The target is a DUF2185 domain-containing protein from Myroides, and the sequence used here may be just one of its domains. The binder is a nanobody, which engages a patch of β-strands and neighbouring loops bearing both hydrophobic and acidic side chains. All structures and outcomes below come from computation, and none has been confirmed by experiment.

Target sequence: MKIENEQENKAVITSRDIINGKSFISYVYYDEDGDWQFFDGETIKEQDAAVISIQQILTLDTSLRNLPEMEIDTCVTRNSVGDTWQIG

Starting nanobody: QVQLQESGGGLVQAGGSLRLSCAASGSLSGIKDLDWDRQAPGKQRELVATIFTLGGTNYADSVKGRFTISRDNAKNTVYLQMNSLKPEDTAVYYCNAKRYRSVDSHDDYWGQGTQVTVSS

Residues are numbered sequentially along each chain, not by an antibody scheme. Swaps are always in the binder, and each candidate is made from the running best, initially the starting nanobody.

## Candidate 1

Problem. Does F52→Y/G55→S reduce the binder's predicted affinity for the target?

Solution. Yes, sharply. In CDR2, F52 rests against the hydrophobic target residues I13, A49 and V51, while G55 skims target I44 and K45. The variant cannot be placed reliably, so its contacts are unknown. A hydroxyl may be unwelcome on that nonpolar patch, or position 55 may need glycine's flexibility.

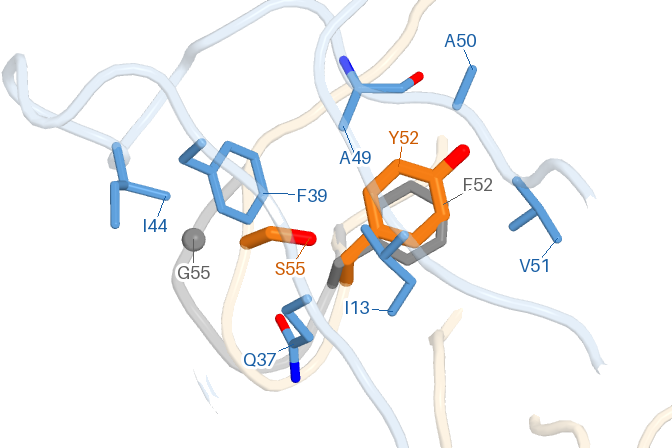
F52→Y/G55→S laid onto the earlier pose near target I13, I44, A49 and V51, with old side chains gray, new ones orange and target residues blue. Dashes in these pictures mark polar contacts in a single prediction; the description keeps to bonds found in a majority of the models.

## Candidate 2

Problem. Gain, loss or no change from D33→Q/F52→W/G56→S?

Solution. A predicted gain, making this the running best. W52 keeps target I13, A49 and V51 and adds A50, plausibly because its larger ring covers more of the patch. S56 only grazes the target, and binder position 33 has no lasting contact before or after. Binder N58 now meets target D48, though binder T57 loses its backbone bond to target Q47 and CDR1 loosens around target D33. No single swap can be credited.

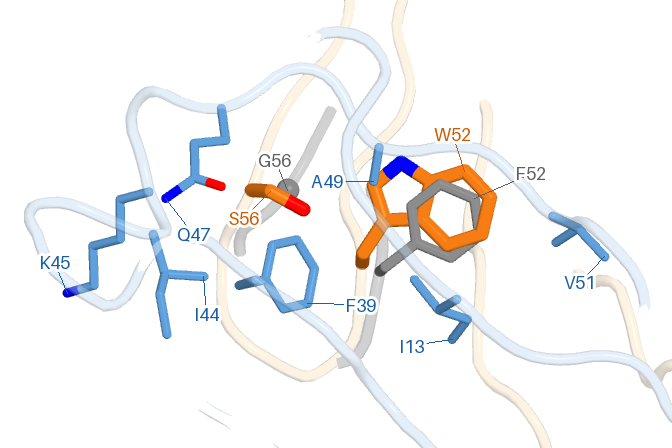
F52→W/G56→S beside target I13, F39, Q47, A49 and V51.

## Candidate 3

Problem. Say we engineer S29→Q/T57→Y into the binder. Gain, loss or no real change in predicted binding?

Solution. Gain, and both swaps carry forward. In CDR1, the longer Q29 lies against target D33, which serine hardly reached. T57 only brushed the target's K45–D48 loop, whereas Y57 leans on target K45 and E46 and pairs its backbone with target K45 and Q47. Binder L54 and S56 also gain hydrogen bonds to target T43, although binder N58 gives up contacts with target D48 and A49. CDR2 appears better fastened along the loop.

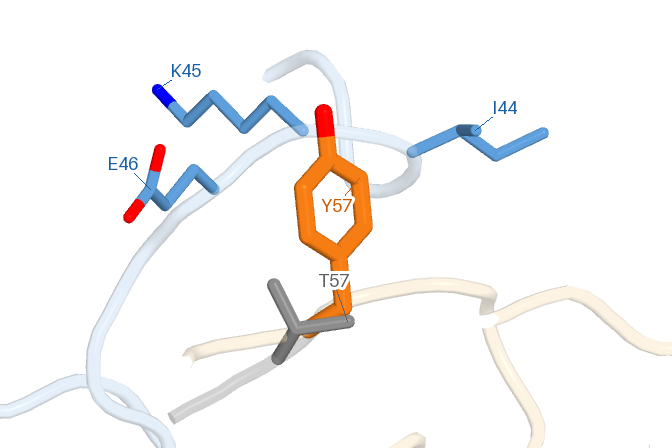
T57→Y beside target I44, K45 and E46.

## Candidate 4

Problem. How does the W52→F/Y57→T variant compare with the running best in predicted affinity?

Solution. It falls short. Both swaps restore starting residues. F52 still meets target I13, A49 and V51, but T57 trades tyrosine's hold on target K45, E46 and Q47 for a backbone bond to target A49. Binder L54 slips from target T43 to I44. The changed contacts point toward position 57, without isolating it.

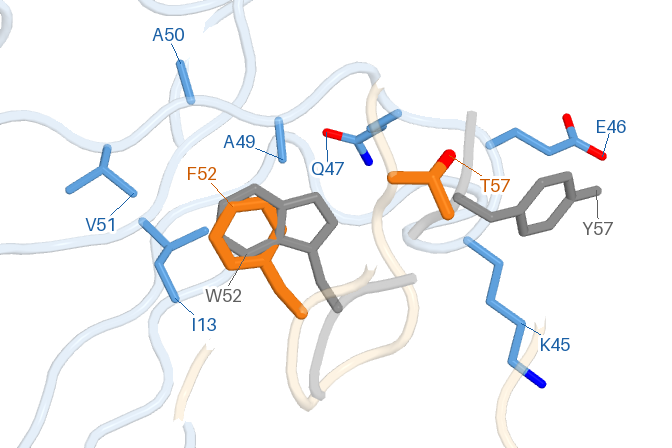
W52→F/Y57→T with target I13, K45, E46, Q47 and V51.

## Candidate 5

Problem. Does T53→S/Y100→F damage the modelled interface?

Solution. No, it likely benefits binding, and this becomes the running best. Binder S53 keeps threonine's hydrogen bond to target Q37. In CDR3, F100 stays on target V51 but no longer meets A11, and binder S102 eases away from target N9. Dropping a hydroxyl beside a valine may suit that nonpolar spot, but the contacts do not explain the gain.

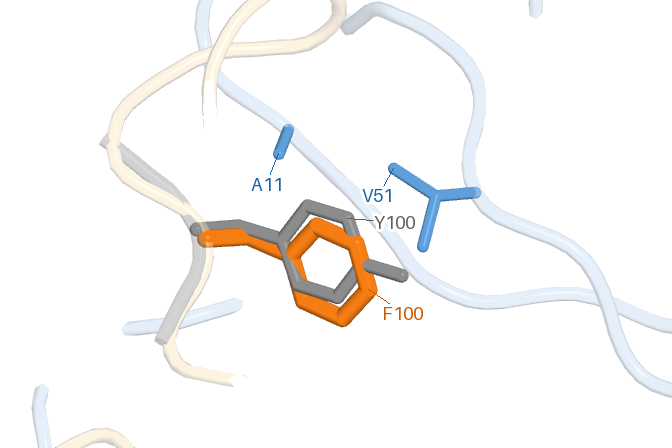
Y100→F next to target A11 and V51.

## Candidate 6

Problem. Does L54→Y/S56→I/Y59→F lower predicted affinity?

Solution. Yes, greatly. L54 nestles among target Y29, Q37, F39 and T43. Y54 keeps only F39 of these, reaching instead to target Y27 and the E42 backbone. I56 touches target F39 and Q47 but loses serine's hydrogen bonds to T43 and Q47. F59 nearly lets go of target E46, and binder Y57 loses its backbone bond to target K45. The added nonpolar surface seems a poor exchange for these polar links.

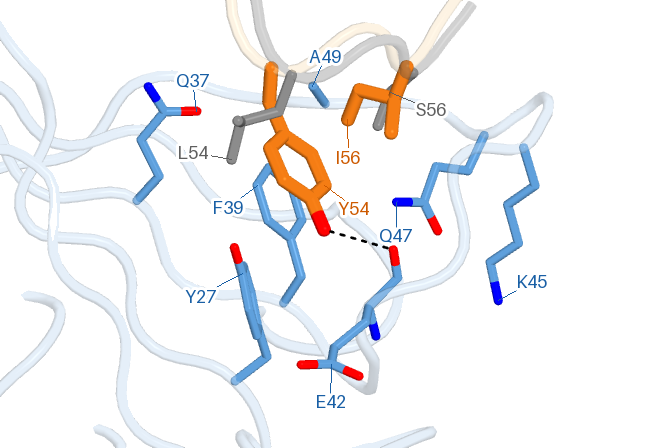
L54→Y/S56→I among target Y27, Q37, F39, E42 and Q47.

## Candidate 7

Problem. Is Q29→L/S102→P a predicted gain, a loss or no change?

Solution. A large loss, with no trustworthy model of the complex. Binder Q29 lies against target D33, a charged neighbour that leucine may suit less well. S102 only skirts target N9 and A11, but proline could distort CDR3 just ahead of binder V103, whose backbone bonds to target N9.

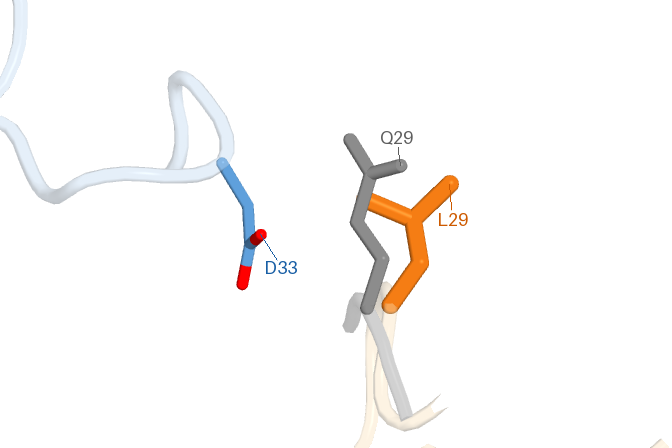
Q29→L laid onto the earlier pose beside target D33.

## Candidate 8

Problem. Say we build in L54→P/Y57→L/S102→A. What happens to predicted binding?

Solution. It drops steeply, and the binder's position becomes uncertain. Proline restricts the backbone where L54 bonds to target T43 and fills the space by target Y29 and F39. L57 removes the ring lying along target K45 and E46. Either could unseat CDR2, while A102 replaces a residue with little contact to lose.

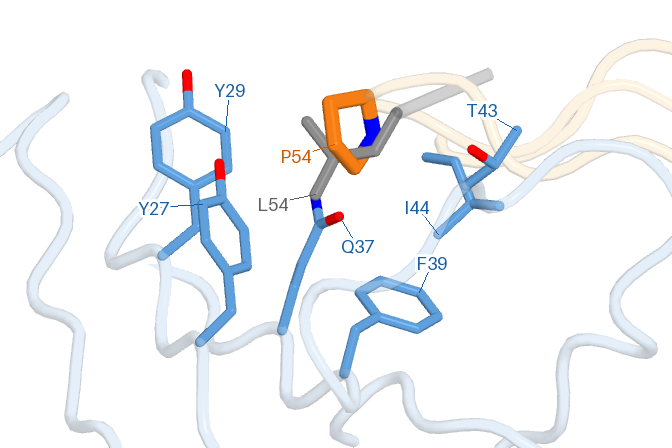
L54→P near target Y29, Q37, F39 and T43.

## Candidate 9

Problem. How does S53→L/S56→T/Y57→G measure up to the running best?

Solution. It is predicted to fall far short. L53 has no hydroxyl to bond with target Q37. T56 touches target K45 but loses serine's bonds to T43 and Q47, and G57 makes none of tyrosine's loop contacts. The binder shifts, parting its L54 from target T43 and breaking the salt bridge from its framework K64 to target E46. Several CDR2 anchors go at once, which probably explains the size of the drop.

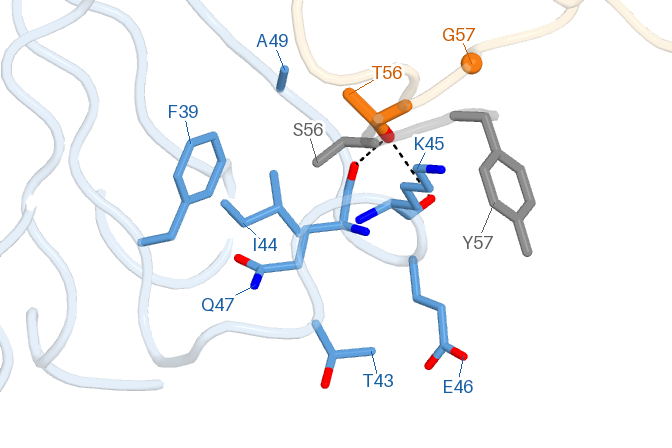
S56→T/Y57→G along target T43, K45, E46 and Q47.

## Candidate 10

Problem. Does S56→K/V103→M harm the interface?

Solution. Yes, predicted binding suffers badly. K56 reaches target F39 and still bonds to the T43 backbone, but loses the backbone pairing there and serine's hold on target Q47. Binder L54 also leaves target T43. M103 keeps valine's backbone bond to target N9 and its contact with target I52 and S53, though it fits less closely against N9. The greater disturbance is around position 56, suggesting lysine is too long there.

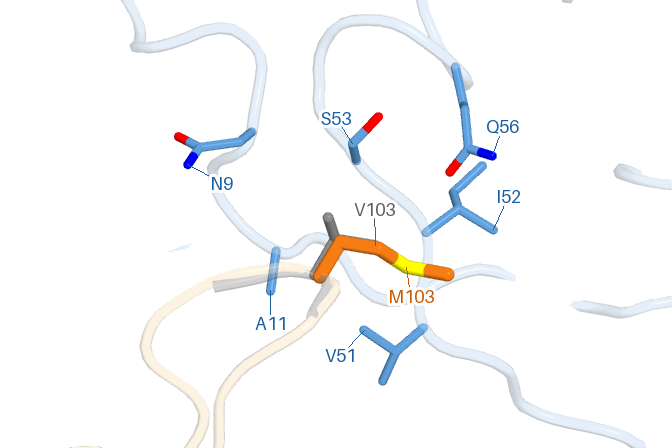
V103→M beside target N9, I52 and S53.

## Candidate 11

Problem. Does Y57→W/N58→R/Y59→R weaken predicted binding?

Solution. Yes, by a wide margin. R58 turns a hydrogen bond to target D48 into a salt bridge, but also brings its positive charge close to target R16. W57 loses tyrosine's backbone pairing and only grazes target K45 and Q47, while R59 abandons target E46. Binder L54 and S56 lose their backbone bonds to target T43. An acidic loop apparently does not guarantee that arginines will help.

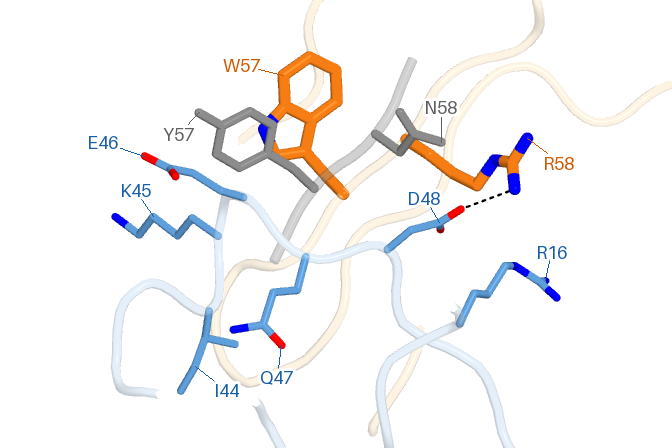
Y57→W/N58→R near target R16, K45, Q47 and D48.

## Candidate 12

Problem. Gain, loss or no change in predicted affinity from S56→Y/Y57→F?

Solution. Loss. F57 reproduces tyrosine's contacts with target K45, E46 and Q47, so these do not seem to need the hydroxyl. Y56 lies against target F39, K45 and Q47 but forfeits serine's hydrogen bonds, and binder L54 comes off target T43. Position 56 is the likelier cause.

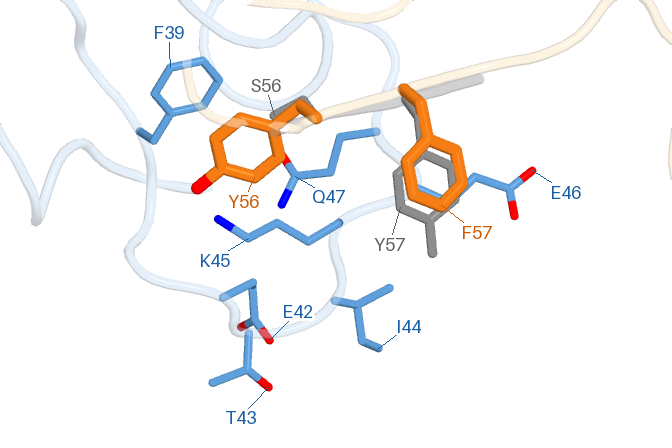
S56→Y/Y57→F against target F39, T43, K45, E46 and Q47.

## Candidate 13

Problem. Say we introduce G55→H/F100→H/V103→L. Is binding expected to rise, fall or hold?

Solution. It is expected to fall heavily. Where glycine made scant contact, H55 meets target Y27, F39 and E42 and bonds to K45 and Q47. But the binder shifts, its L54 losing target Q37 and F39 and its W52 losing target A50. H100 stays on target V51, while L103 keeps the target N9 bond and I52 contact but leaves target S53. The new contacts seem to come at the expense of better ones.

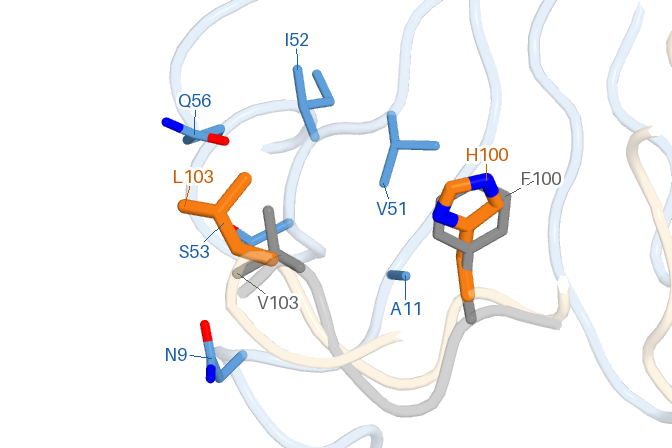
F100→H/V103→L near target N9, V51, I52 and S53.

## Candidate 14

Problem. Where does K32→R/G55→Q stand against the running best in predicted affinity?

Solution. Far below it, with no dependable binding arrangement. In CDR1, K32 forms salt bridges with target D31, D33 and D35 and touches target I13. Arginine keeps the charge, but its broader tip may not fit. Alternatively, Q55 may upset CDR2, since the other candidates replacing G55 so far also fare badly.

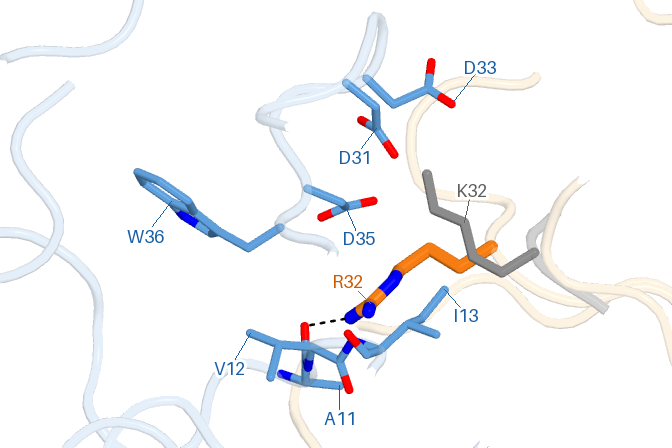
K32→R near target I13, D31, D33 and D35.

## Candidate 15

Problem. Is G30→E/S56→G expected to damage the interface?

Solution. Yes, severely, and the complex can no longer be modelled with confidence. The backbone of binder G30 bonds to target D33, so glutamate there probably puts like charges together. G56 removes the hydroxyl that bonds to target T43 and Q47. The starting nanobody binds in the model with G56, which makes E30 the stronger suspect.

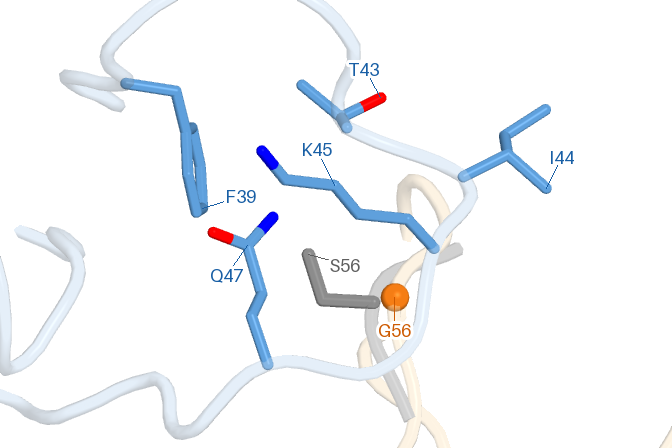
S56→G laid onto the earlier pose by target F39, T43 and Q47.

## Candidate 16

Problem. Does L54→W/G55→N/Y57→R cost predicted affinity?

Solution. Yes, a great deal. W54 keeps target Q37 and F39, leaves Y29 and T43, and spreads onto I13 and A49. Binder W52 meanwhile loses target I13, A50 and V51, suggesting that the tryptophans compete for one patch. N55 finds no steady partner, and R57 replaces tyrosine's grip on the loop with a glancing touch of target K45.

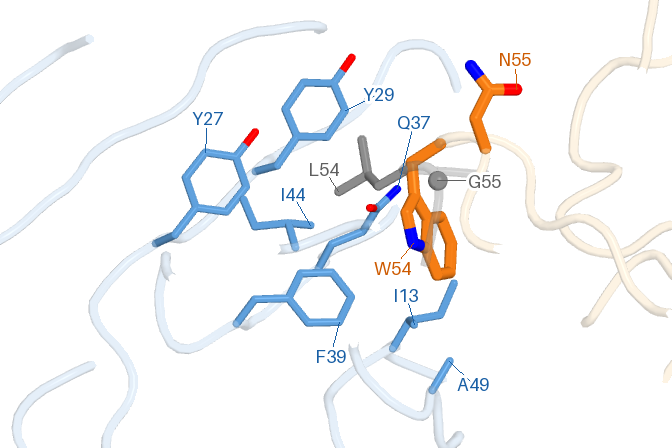
L54→W/G55→N among target I13, Y29, Q37, F39 and A49.

## Candidate 17

Problem. Does K32→D/Y59→D bring a gain, a loss or no change?

Solution. A large predicted loss, leaving the binder without a credible placement. D32 reverses the charge facing target D31, D33 and D35, and D59 puts an acid where tyrosine rested on target E46. Repulsion at either site is a reasonable inference.

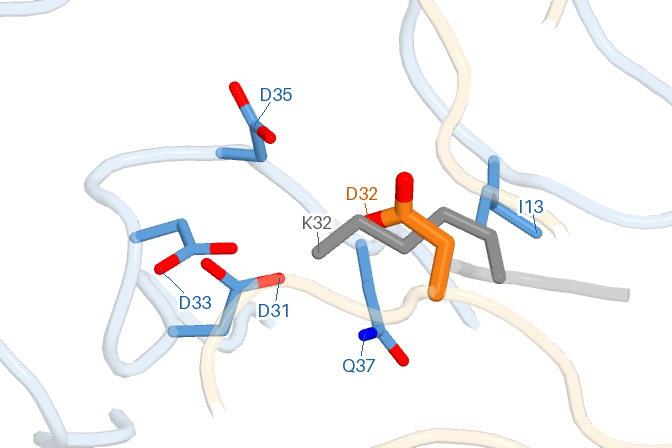
K32→D by target D31, D33 and D35.

## Candidate 18

Problem. Say we engineer in G30→I/K32→V. How does predicted binding respond?

Solution. It declines sharply, and no reliable complex emerges. V32 is uncharged and cannot form lysine's salt bridges with target D31, D33 and D35. I30 adds a branched side chain where glycine's backbone approaches target D33. Hydrophobic residues seem ill matched to this acidic corner.

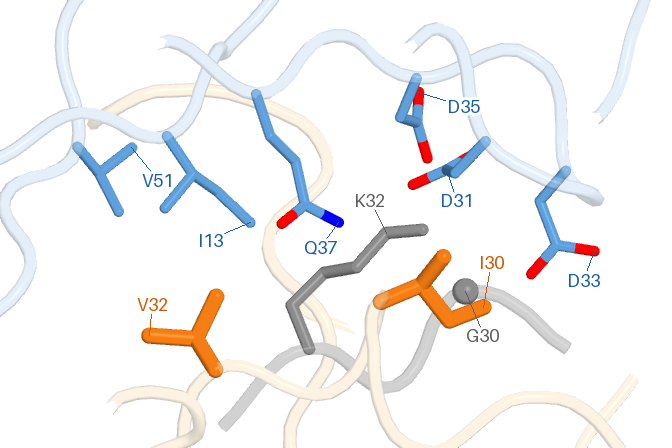
G30→I/K32→V near target I13, D31, D33 and D35.

## What the target wants

The overall best is candidate 5, predicted to bind far better than the start, with a confidently modelled interface. It carries S29→Q/D33→Q/F52→W/T53→S/G56→S/T57→Y/Y100→F.

Final nanobody: QVQLQESGGGLVQAGGSLRLSCAASGSLQGIKQLDWDRQAPGKQRELVATIWSLGSYNYADSVKGRFTISRDNAKNTVYLQMNSLKPEDTAVYYCNAKRFRSVDSHDDYWGQGTQVTVSS

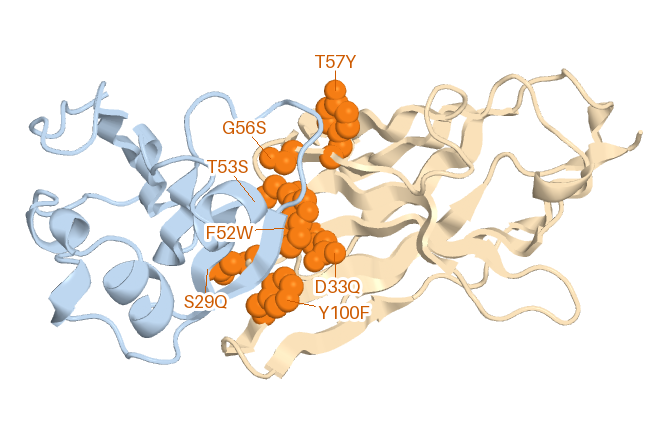
The whole final complex, with the target pale blue, the binder pale orange and side chains that differ from the start as orange spheres.

Every candidate combines swaps, so preferences at single positions remain inferences. In CDR1, the predictions favor lysine at 32 facing target D31, D33 and D35, with glycine at 30 and glutamine at 29 alongside.

CDR2 carries most of the modelled interface. It does best with tryptophan at 52 over target I13, A49, A50 and V51, a small hydroxyl at 53 for target Q37, leucine at 54 by target Y29 and F39, and glycine at 55. Along the target's T43–D48 loop, the favored pattern is serine at 56 for hydrogen bonding, a tyrosine-sized ring at 57, and N58 and Y59, supported by framework K64. In CDR3, the favored residues are nonpolar: F100 on target V51, and V103 against target I52 with its backbone bonded to target N9.

The predictions argue against acidic or hydrophobic swaps at binder positions 30 and 32, larger side chains at 54 to 56, prolines at 54 or 102, and arginines at 57 to 59. They give little reward for new contacts that pull CDR2 away from target T43.